User: How does this starting nanobody sit on its target, an addiction module antidote protein from Pseudomonadota?

Target: MSESGSSHDSLSPVDLKLLQKAFATGDQAVIVDALGVVARAKGMTAVAQATGVTRKALYIALGEGGNPRFSTLLAVADALGFRLQVAEKK

Starting nanobody: QVQLVESGGGLVQAGGSLRLSCAASGSISSFRVMGWYRQAPGKQRELVAVITKYGLIIYADSVEGRSTISSDNAKNTVYLQLSSLKPEDTAVYYCNAISGGRDGPRWGWDYWGQGTQVTVSS

In silico complex, binder last:
Amino acid sequence: MSESGSSHDSLSPVDLKLLQKAFATGDQAVIVDALGVVARAKGMTAVAQATGVTRKALYIALGEGGNPRFSTLLAVADALGFRLQVAEKK
Amino acid sequence: QVQLVESGGGLVQAGGSLRLSCAASGSISSFRVMGWYRQAPGKQRELVAVITKYGLIIYADSVEGRSTISSDNAKNTVYLQLSSLKPEDTAVYYCNAISGGRDGPRWGWDYWGQGTQVTVSS
Repeated sequence: MSESGSSHDSLSPVDLKLLQKAFATGDQAVIVDALGVVARAKGMTAVAQATGVTRKALYIALGEGGNPRFSTLLAVADALGFRLQVAEKK
Repeated sequence: QVQLVESGGGLVQAGGSLRLSCAASGSISSFRVMGWYRQAPGKQRELVAVITKYGLIIYADSVEGRSTISSDNAKNTVYLQLSSLKPEDTAVYYCNAISGGRDGPRWGWDYWGQGTQVTVSS
């Protein structure tokens, strides 16, 4: 209901900026926290449905101390509207 | 239950500064994210600034370079310093926090303050 099909699918510029900064740290806790923030802003029920995991499993995976499977990370990225890319580390 | 109380709003001339405060009824070290949103009349609420538990800080482009978000764990308070204020900064400013914590109905729950009005006159 709250995440109806009439909602925007695009990732907001601020959310994208948060994710970019988080991933650049290479720190799992920082990255998981940022994913959780953005996922909650989009609606955890909608993200759970799009990723195919239960709402509870998503809260655990993206919560404090979360350690999502890489497959969950990829599904969440897709659901949130971003993709992972590689860049050369200097 | 957690309560967030904003203060520090008011009327200010363009070019001026304000420091907004958001006092939490509990420890702010327990929140994953705290931040500030604003809503001008007839517009949608928009993000102004966030600070995460792990120290990431993000500003909306409209305030980057003229705002500073910070926290004081001892006072359980988050601040937003706004400078070089413009009439388009006129809005109600809301404090927001996202709980970090264990399982339960309040884990990951948004908390919102009642808002504080900022009015920038030209």

Model: It has no reliably predicted placement, so its contacts are unknown. All structures and binding effects here are computed, with no experimental measurement behind them. Numbering runs sequentially along each chain rather than by an antibody scheme. Each design is compared with the incumbent, the best so far.

User: Does I58S, in CDR2, sacrifice binding strength?

Model: No, predicted strength improves greatly, and this design becomes the incumbent. The nanobody now has a defined position, with its Ser58 hydrogen-bonding to the backbone of target Val14 and nestling against Val14 and Leu18. A small hydroxyl side chain probably fits close to this helix, where isoleucine is bulkier and cannot make that bond.

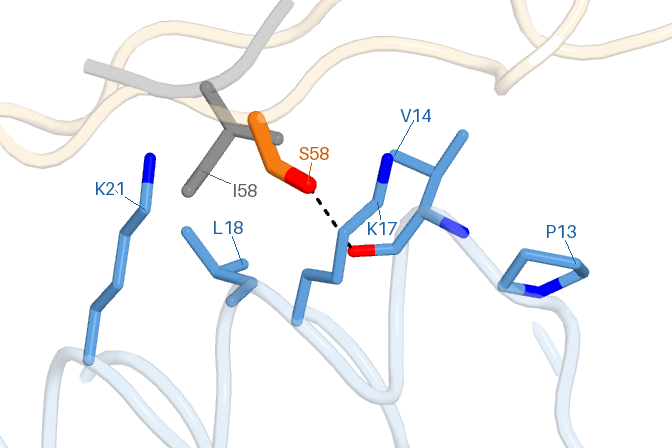
I58S beside target Pro13, Val14, Lys17, Leu18 and Lys21, with the old side chain gray, the new one orange and target residues blue. Only one of the repeated predictions is pictured each time, with dashes for its possible hydrogen bonds; a bond that most other predictions lack is treated as absent in the text.

User: Arg106 in CDR3 has no lasting contact with the target. Is it true that R106S would impair recognition?

Model: Not true; predicted recognition stays steady. Serine finds no partner either, suggesting that this side chain contributes little. The incumbent keeps Arg106.

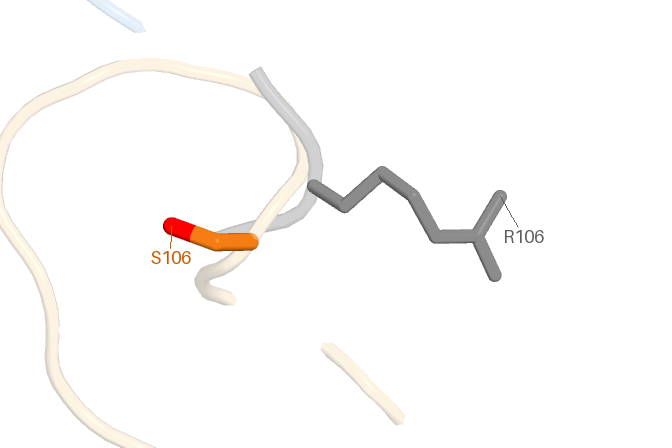
R106S, with no target residue near enough to draw.

User: Tyr54 in CDR2 rests against target Ala29, Val30 and Asp33. What happens to binding in the Y54K variant?

Model: It is predicted to go down, so Tyr54 stays. Lysine still meets target Val30 and forms a salt bridge with Asp27, but the nanobody shifts. Despite some new contacts, its Arg32 and Ser58 each lose a hydrogen bond to the target backbone, and its Thr52 leaves target Leu18. The broad ring may seat the loop better than a flexible chain.

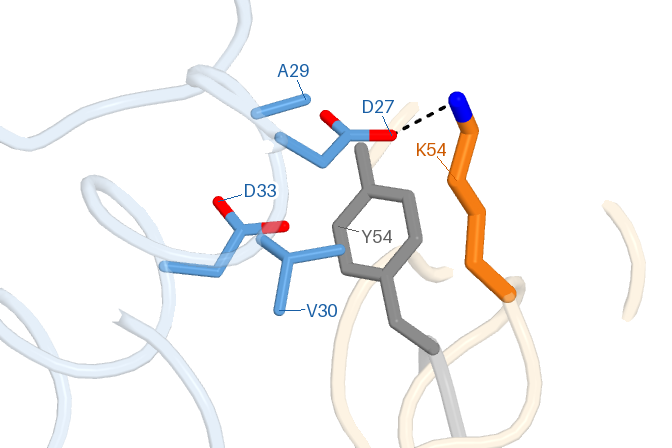
Y54K with target Asp27, Ala29, Val30 and Asp33.

User: Arg32 in CDR1 forms a salt bridge with target Asp33, hydrogen-bonds to the backbones of Asp33 and Leu62, and touches Gly36. Is R32Q affinity-enhancing, affinity-reducing or affinity-neutral?

Model: Affinity-enhancing, as modelled, and it joins the incumbent. Glutamine lies against target Val37, while nanobody Lys53 gains contact with target Asp33. A shorter side chain may suit this spot and leave room for its neighbour, outweighing the lost salt bridge.

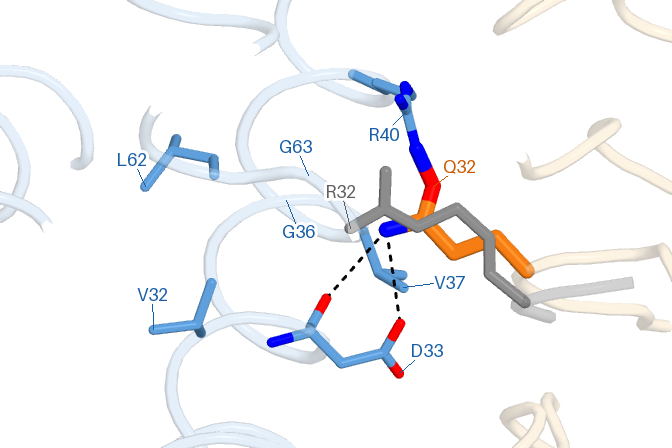
R32Q among target Asp33, Gly36, Val37, Arg40 and Leu62.

User: Gly104 in CDR3 makes no consistent target contact. Does G104T sacrifice binding strength?

Model: No, computed strength is preserved. Threonine also stays clear of the target, which probably explains why little changes. The incumbent stands.

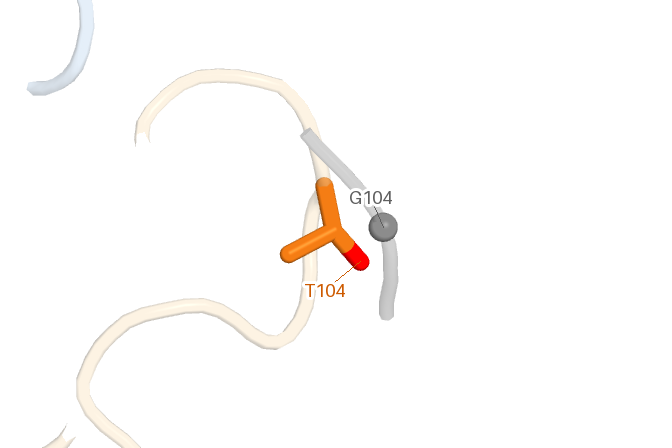
G104T, with no target residue close enough to show.

User: Take nanobody Tyr54 again, against target Ala29, Val30 and Asp33. Y54I would impair recognition: true?

Model: True, predicted recognition is impaired, and Tyr54 remains. Isoleucine reaches target Val30 and Asp33 but not Ala29. Nanobody Thr52 and Ile98 gain contacts, but its Lys53 parts from target Asp33 and its Leu56 from target Lys21. Hydrophobicity alone seems insufficient, since neither isoleucine nor lysine covers the patch as the ring does.

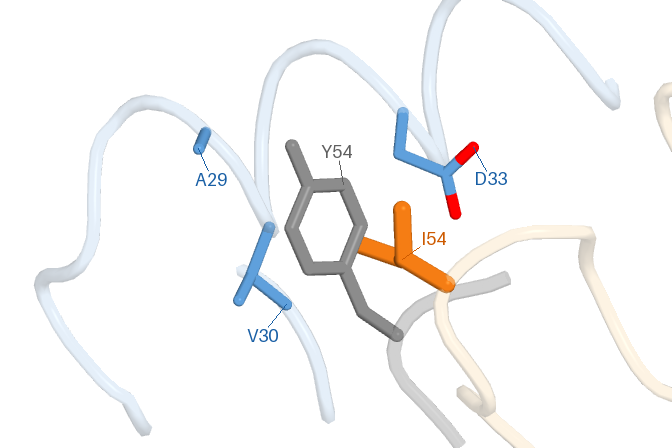
Y54I with target Ala29, Val30 and Asp33.

User: Leu56 in CDR2 contacts target Lys21, Ala22 and Val30, and Trp107 in CDR3 contacts target Tyr59 and Gly63. What happens to binding with L56D/W107D?

Model: It is predicted to fall sharply, and neither mutation is kept. The nanobody can no longer be placed reliably. Burying carboxylates where hydrophobic side chains sit is probably costly, though the two effects cannot be separated.

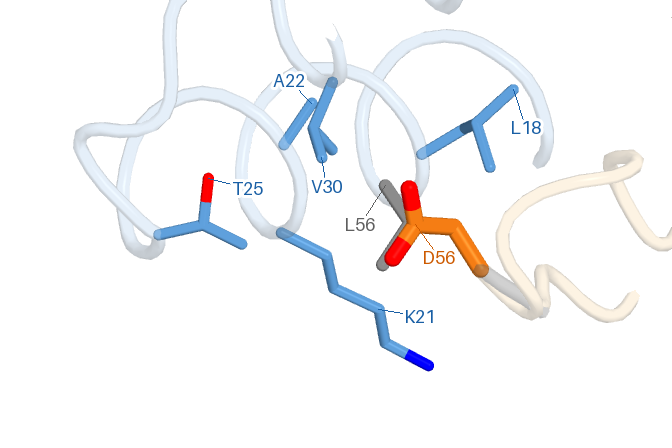
L56D overlaid on the earlier design's pose, with target Leu18, Lys21, Ala22, Thr25 and Val30.

User: Nanobody Gln32 touches target Val37, and Val50 in CDR2 touches target Val14 and Leu18. How would you categorise Q32Y/V50L?

Model: Strongly affinity-reducing in the prediction, so the incumbent holds. Tyrosine still meets target Val37, but leucine retains only Leu18, and nanobody Lys53 loses target Asp33. Either larger side chain could be crowding the interface.

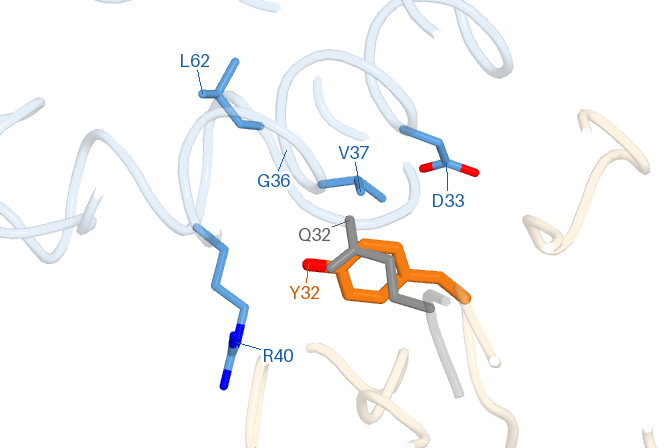
Q32Y with target Asp33, Gly36, Val37, Arg40 and Leu62.

User: Gln32 and Val33 in CDR1 both touch target Val37, while Gly101 in CDR3 has no regular partner. Does Q32E/V33A/G101T sacrifice binding strength?

Model: No, predicted strength is preserved, and the incumbent is unchanged. Alanine still reaches target Val37, but glutamate sits near the like charge of target Asp33, and nanobody Trp107 loses target Tyr59. The contacts do not explain why these apparent drawbacks cost so little.

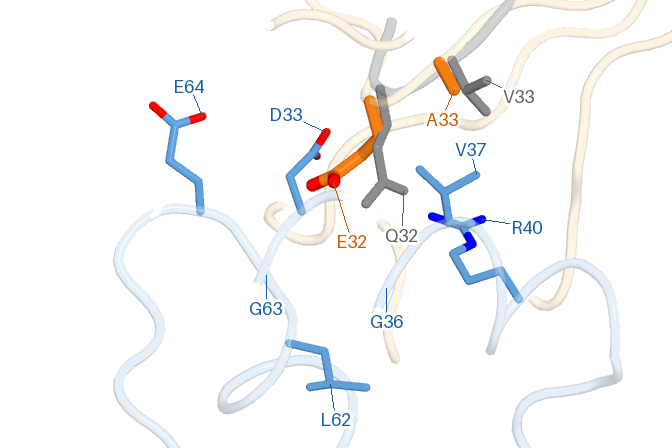
Q32E/V33A near target Asp33, Gly36, Val37 and Arg40.

User: Nanobody Tyr54 and Leu56 share target Val30 among their contacts, and Ser99 in CDR3 has no stable contact. Would Y54H/L56R/S99R impair recognition?

Model: Yes, predicted recognition is severely impaired, and the design is dropped. No dependable binding arrangement emerges. A smaller, more polar ring and a charge in place of leucine plausibly disrupt CDR2's hydrophobic contacts, but no single mutation can be blamed.

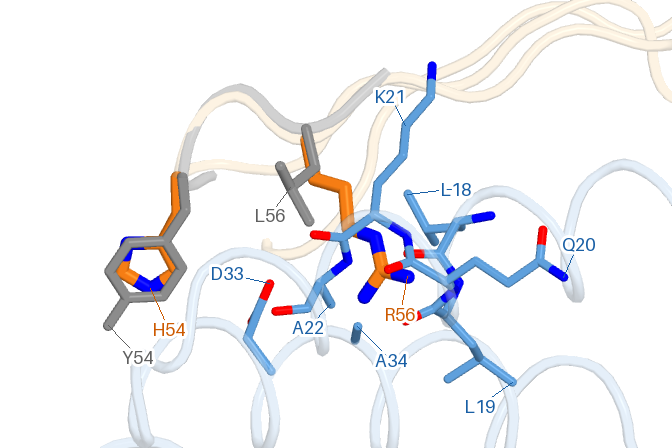
Y54H/L56R overlaid on the earlier design's pose, near target Leu18, Lys21, Ala22 and Asp33.

User: Ile57 in CDR2 hydrogen-bonds through its backbone to target Lys21. In CDR3, Gly100 has no regular partner and Trp107 lies against target Tyr59 and Gly63. What happens to binding with I57T/G100P/W107G?

Model: It is expected to go up, and all three enter the incumbent. Threonine keeps the backbone bond, proline grazes target Arg40, and glycine just brushes target Arg40 and Tyr59. Nanobody Val50 loses target Leu18. These contacts do not account for the gain; proline and glycine might favor a different CDR3 shape, but no mutation is isolated.

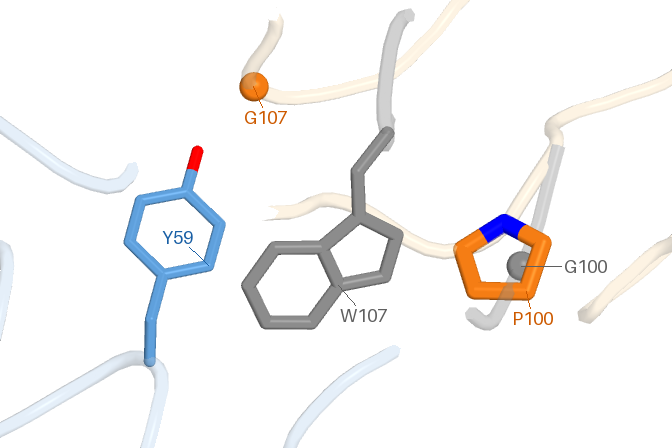
G100P/W107G with target Tyr59, the earlier nanobody overlaid on the new pose.

User: Nanobody Gly101 now skims target Arg40 and Tyr59. Which category fits G101T?

Model: Affinity-neutral, by prediction, so Gly101 stays. Threonine makes no lasting contact, while nanobody Val50 regains target Leu18. The glycine's glancing contacts appear dispensable.

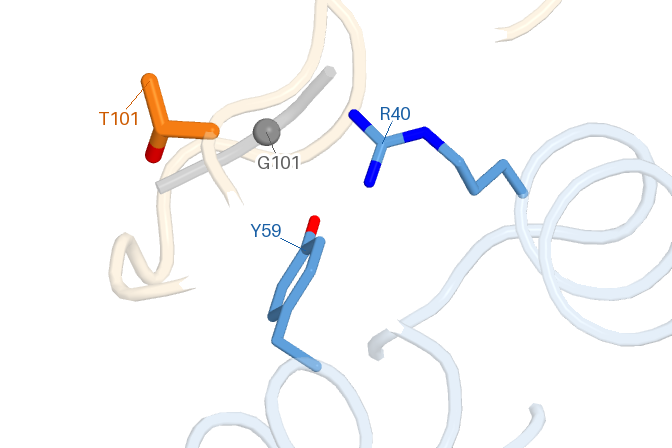
G101T with target Arg40 and Tyr59.

User: Nanobody Thr57 bonds through its backbone to target Lys21, and nanobody Ser58 sits against target Val14 and Leu18, bonding to the Val14 backbone. Does T57I/S58D sacrifice binding strength?

Model: Yes, a great deal of predicted strength is lost, and the incumbent stands. The nanobody has no trustworthy placement. Earlier incumbents accommodate Ile57, so suspicion falls on Asp58, although it is not tested alone. Aspartate would press a charge against hydrophobic residues and cannot donate serine's hydrogen bond.

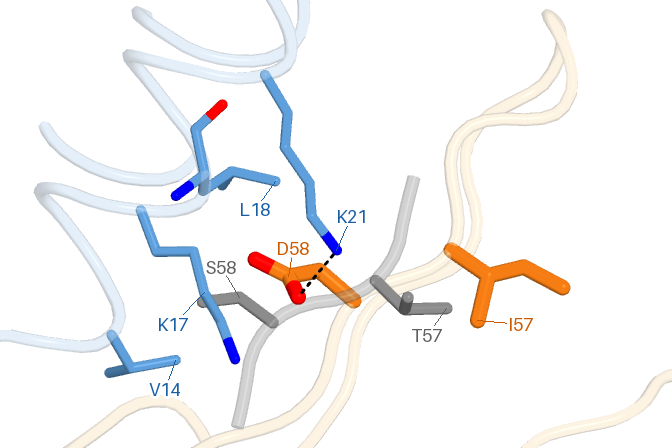
T57I/S58D with target Val14, Lys17, Leu18 and Lys21.

User: Nanobody Leu56 now nestles among target Leu18, Lys21, Ala22 and Val30, while nanobody Gly101 skims target Arg40 and Tyr59. L56W/G101H would impair recognition: true?

Model: True, modelled recognition is badly impaired, and neither is kept. Tryptophan reaches the same residues plus target Thr25, and histidine finds no steady partner. The nanobody shifts, its Gln32 trading target Val37 for other contacts while its Thr52 and Lys53 lose target Leu18 and Asp33, respectively. Since position 101 tolerates threonine, an oversized residue at 56 is the likelier, though unproven, cause.

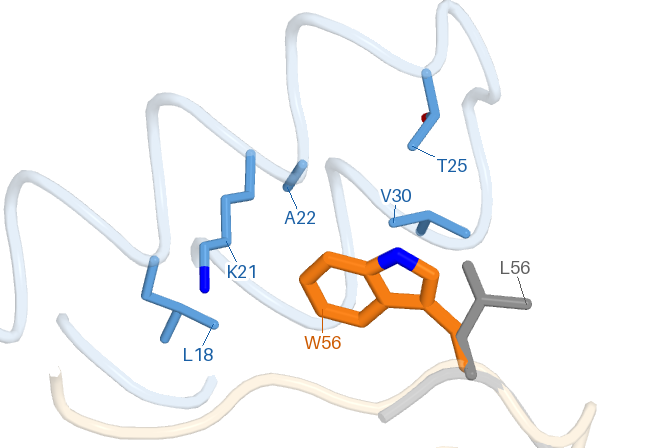
L56W with target Leu18, Lys21, Ala22, Thr25 and Val30, the earlier nanobody overlaid on the new pose.

User: With nanobody Leu56 in that same pocket, what happens to binding in the L56K variant?

Model: It is predicted to drop steeply, so Leu56 stays. No reliable complex emerges, and here a single mutation is responsible. Lysine would put a charge into a largely hydrophobic pocket beside the positive target Lys21. Together with the aspartate, arginine and tryptophan designs, this suggests a need for a medium-sized nonpolar side chain.

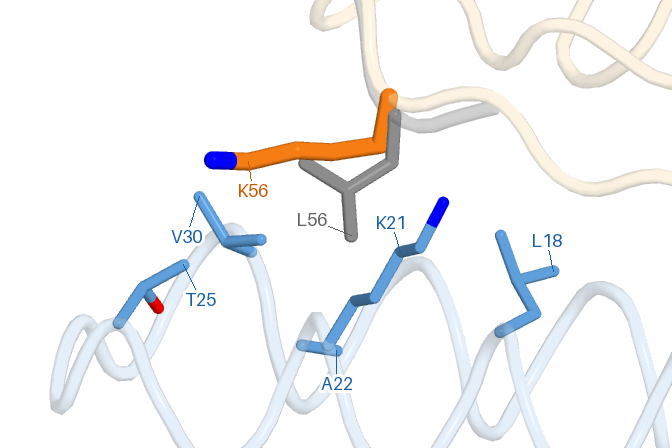
L56K overlaid on the earlier design's pose, with target Leu18, Lys21, Ala22, Thr25 and Val30.

User: Nanobody Thr57 has its backbone hydrogen bond to target Lys21. Is T57R affinity-enhancing, affinity-reducing or affinity-neutral?

Model: Affinity-neutral, as computed, and the incumbent keeps Thr57. Arginine makes the same bond, and nanobody Val50 regains target Leu18. Isoleucine, threonine and arginine can all make this bond, probably because it needs only the main chain.

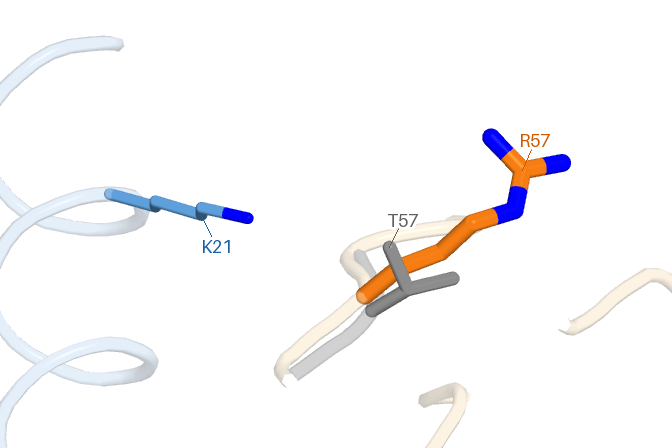
T57R with target Lys21.

User: In CDR2, Thr52 touches target Leu18, Tyr54 covers target Ala29, Val30 and Asp33, and the nanobody's own Tyr59 hydrogen-bonds through its backbone to target Lys17. Does T52N/Y54K/Y59S sacrifice binding strength?

Model: Yes, predicted strength falls heavily, and none of the three is kept. The nanobody has no well-defined position on the target. Y54K is unfavorable alone in an earlier design and probably contributes, but the effects of the other two mutations cannot be separated.

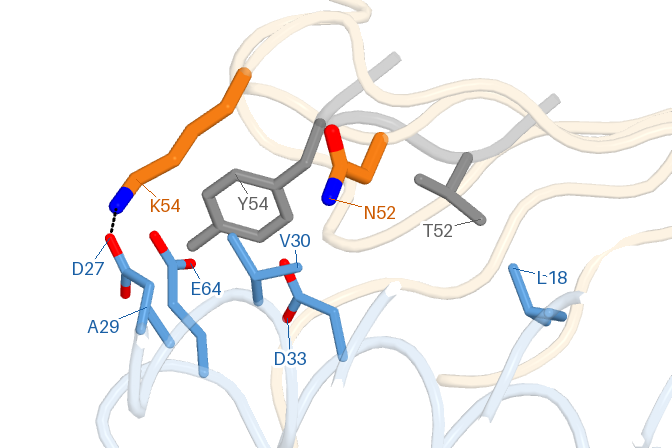
T52N/Y54K with target Leu18, Asp27, Ala29, Val30, Asp33 and Glu64.

User: Nanobody Gly101 still lightly touches target Arg40 and Tyr59. Is it true that G101Y would impair recognition?

Model: Not true; recognition is expected to stay steady, and the incumbent keeps Gly101. Even a large ring finds no consistent contact, suggesting that this position lies at the interface's edge.

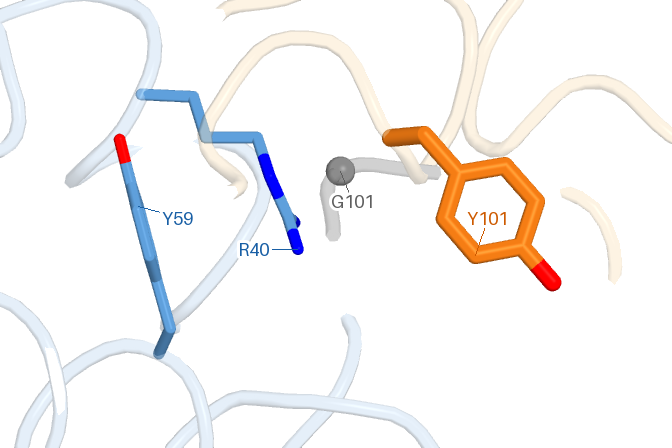
G101Y with target Arg40 and Tyr59.

User: Lys53 in CDR2 rests against target Asp33 and forms a salt bridge with target Glu64, while Trp109 in CDR3 has no lasting partner. What happens to binding with K53R/W109Y?

Model: It is predicted to go up, and this design becomes the incumbent. Arginine stays against target Asp33 and makes its salt bridge there instead. Tyrosine grazes target Arg40, and nanobody Val50 regains target Leu18. Arginine's guanidinium group pairs well with a carboxylate, which may explain the gain, but neither mutation is tested alone.

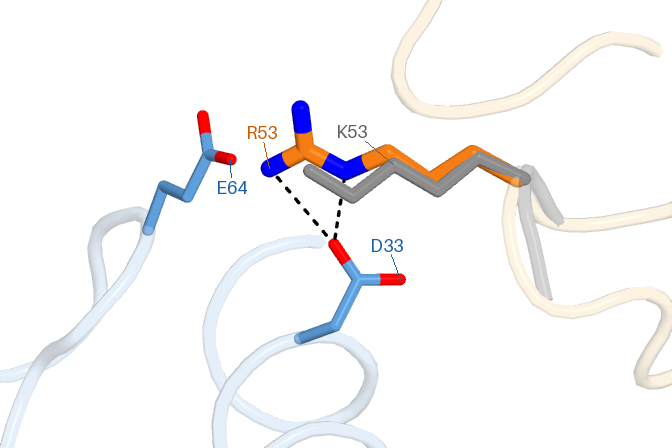
K53R with target Asp33 and Glu64.

User: Which design is best overall?

Model: The one carrying R32Q/K53R/I57T/I58S/G100P/W107G/W109Y. It is predicted to bind far better than the starting nanobody, with a confidently modelled interface.

Final nanobody: QVQLVESGGGLVQAGGSLRLSCAASGSISSFQVMGWYRQAPGKQRELVAVITRYGLTSYADSVEGRSTISSDNAKNTVYLQLSSLKPEDTAVYYCNAISPGRDGPRGGYDYWGQGTQVTVSS

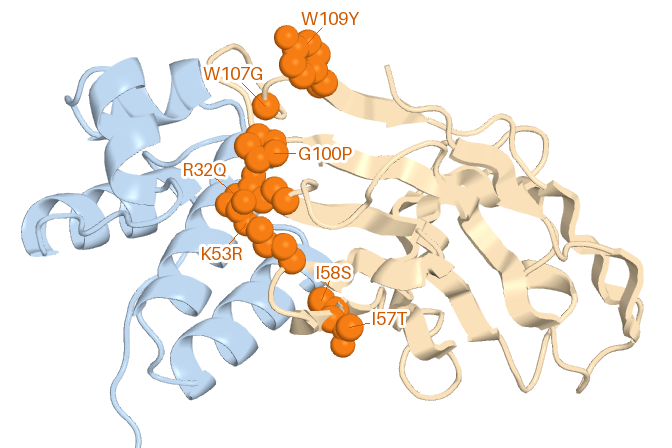
The whole final complex, with the target pale blue, the nanobody pale orange and side chains that differ from the start as orange spheres.

User: What does this target want from a binder?

Model: The predictions favor an interface carried by CDR2 against the target's helices. That means a small hydrogen-bond donor, serine, at nanobody position 58 beside target Val14 and Leu18; a medium-sized nonpolar leucine at 56 among target Leu18, Lys21, Ala22 and Val30; and a tyrosine ring at 54 over target Ala29, Val30 and Asp33. Nanobody Leu47, Val50 and Thr52 add to the packing around target Val14 and Leu18.

Around this core, they favor glutamine over arginine at nanobody position 32, which in the final model touches target Val37 and hydrogen-bonds to target Asp33 and Arg40. Charges find partners there too: nanobody Arg53 pairs with target Asp33, and the nanobody's framework residues Asp61 and Glu64 pair with target Lys17. Nanobody positions 57 and 59 contribute backbone hydrogen bonds, and CDR3 makes only light contact, tolerating changes at 101, 104 and 106.

The predictions argue against lysine or isoleucine at 54 and lysine at 56. Designs with several mutations also suggest avoiding other charges or a bulky ring at 56, aspartate at 58, and larger side chains at 32 and 50 together.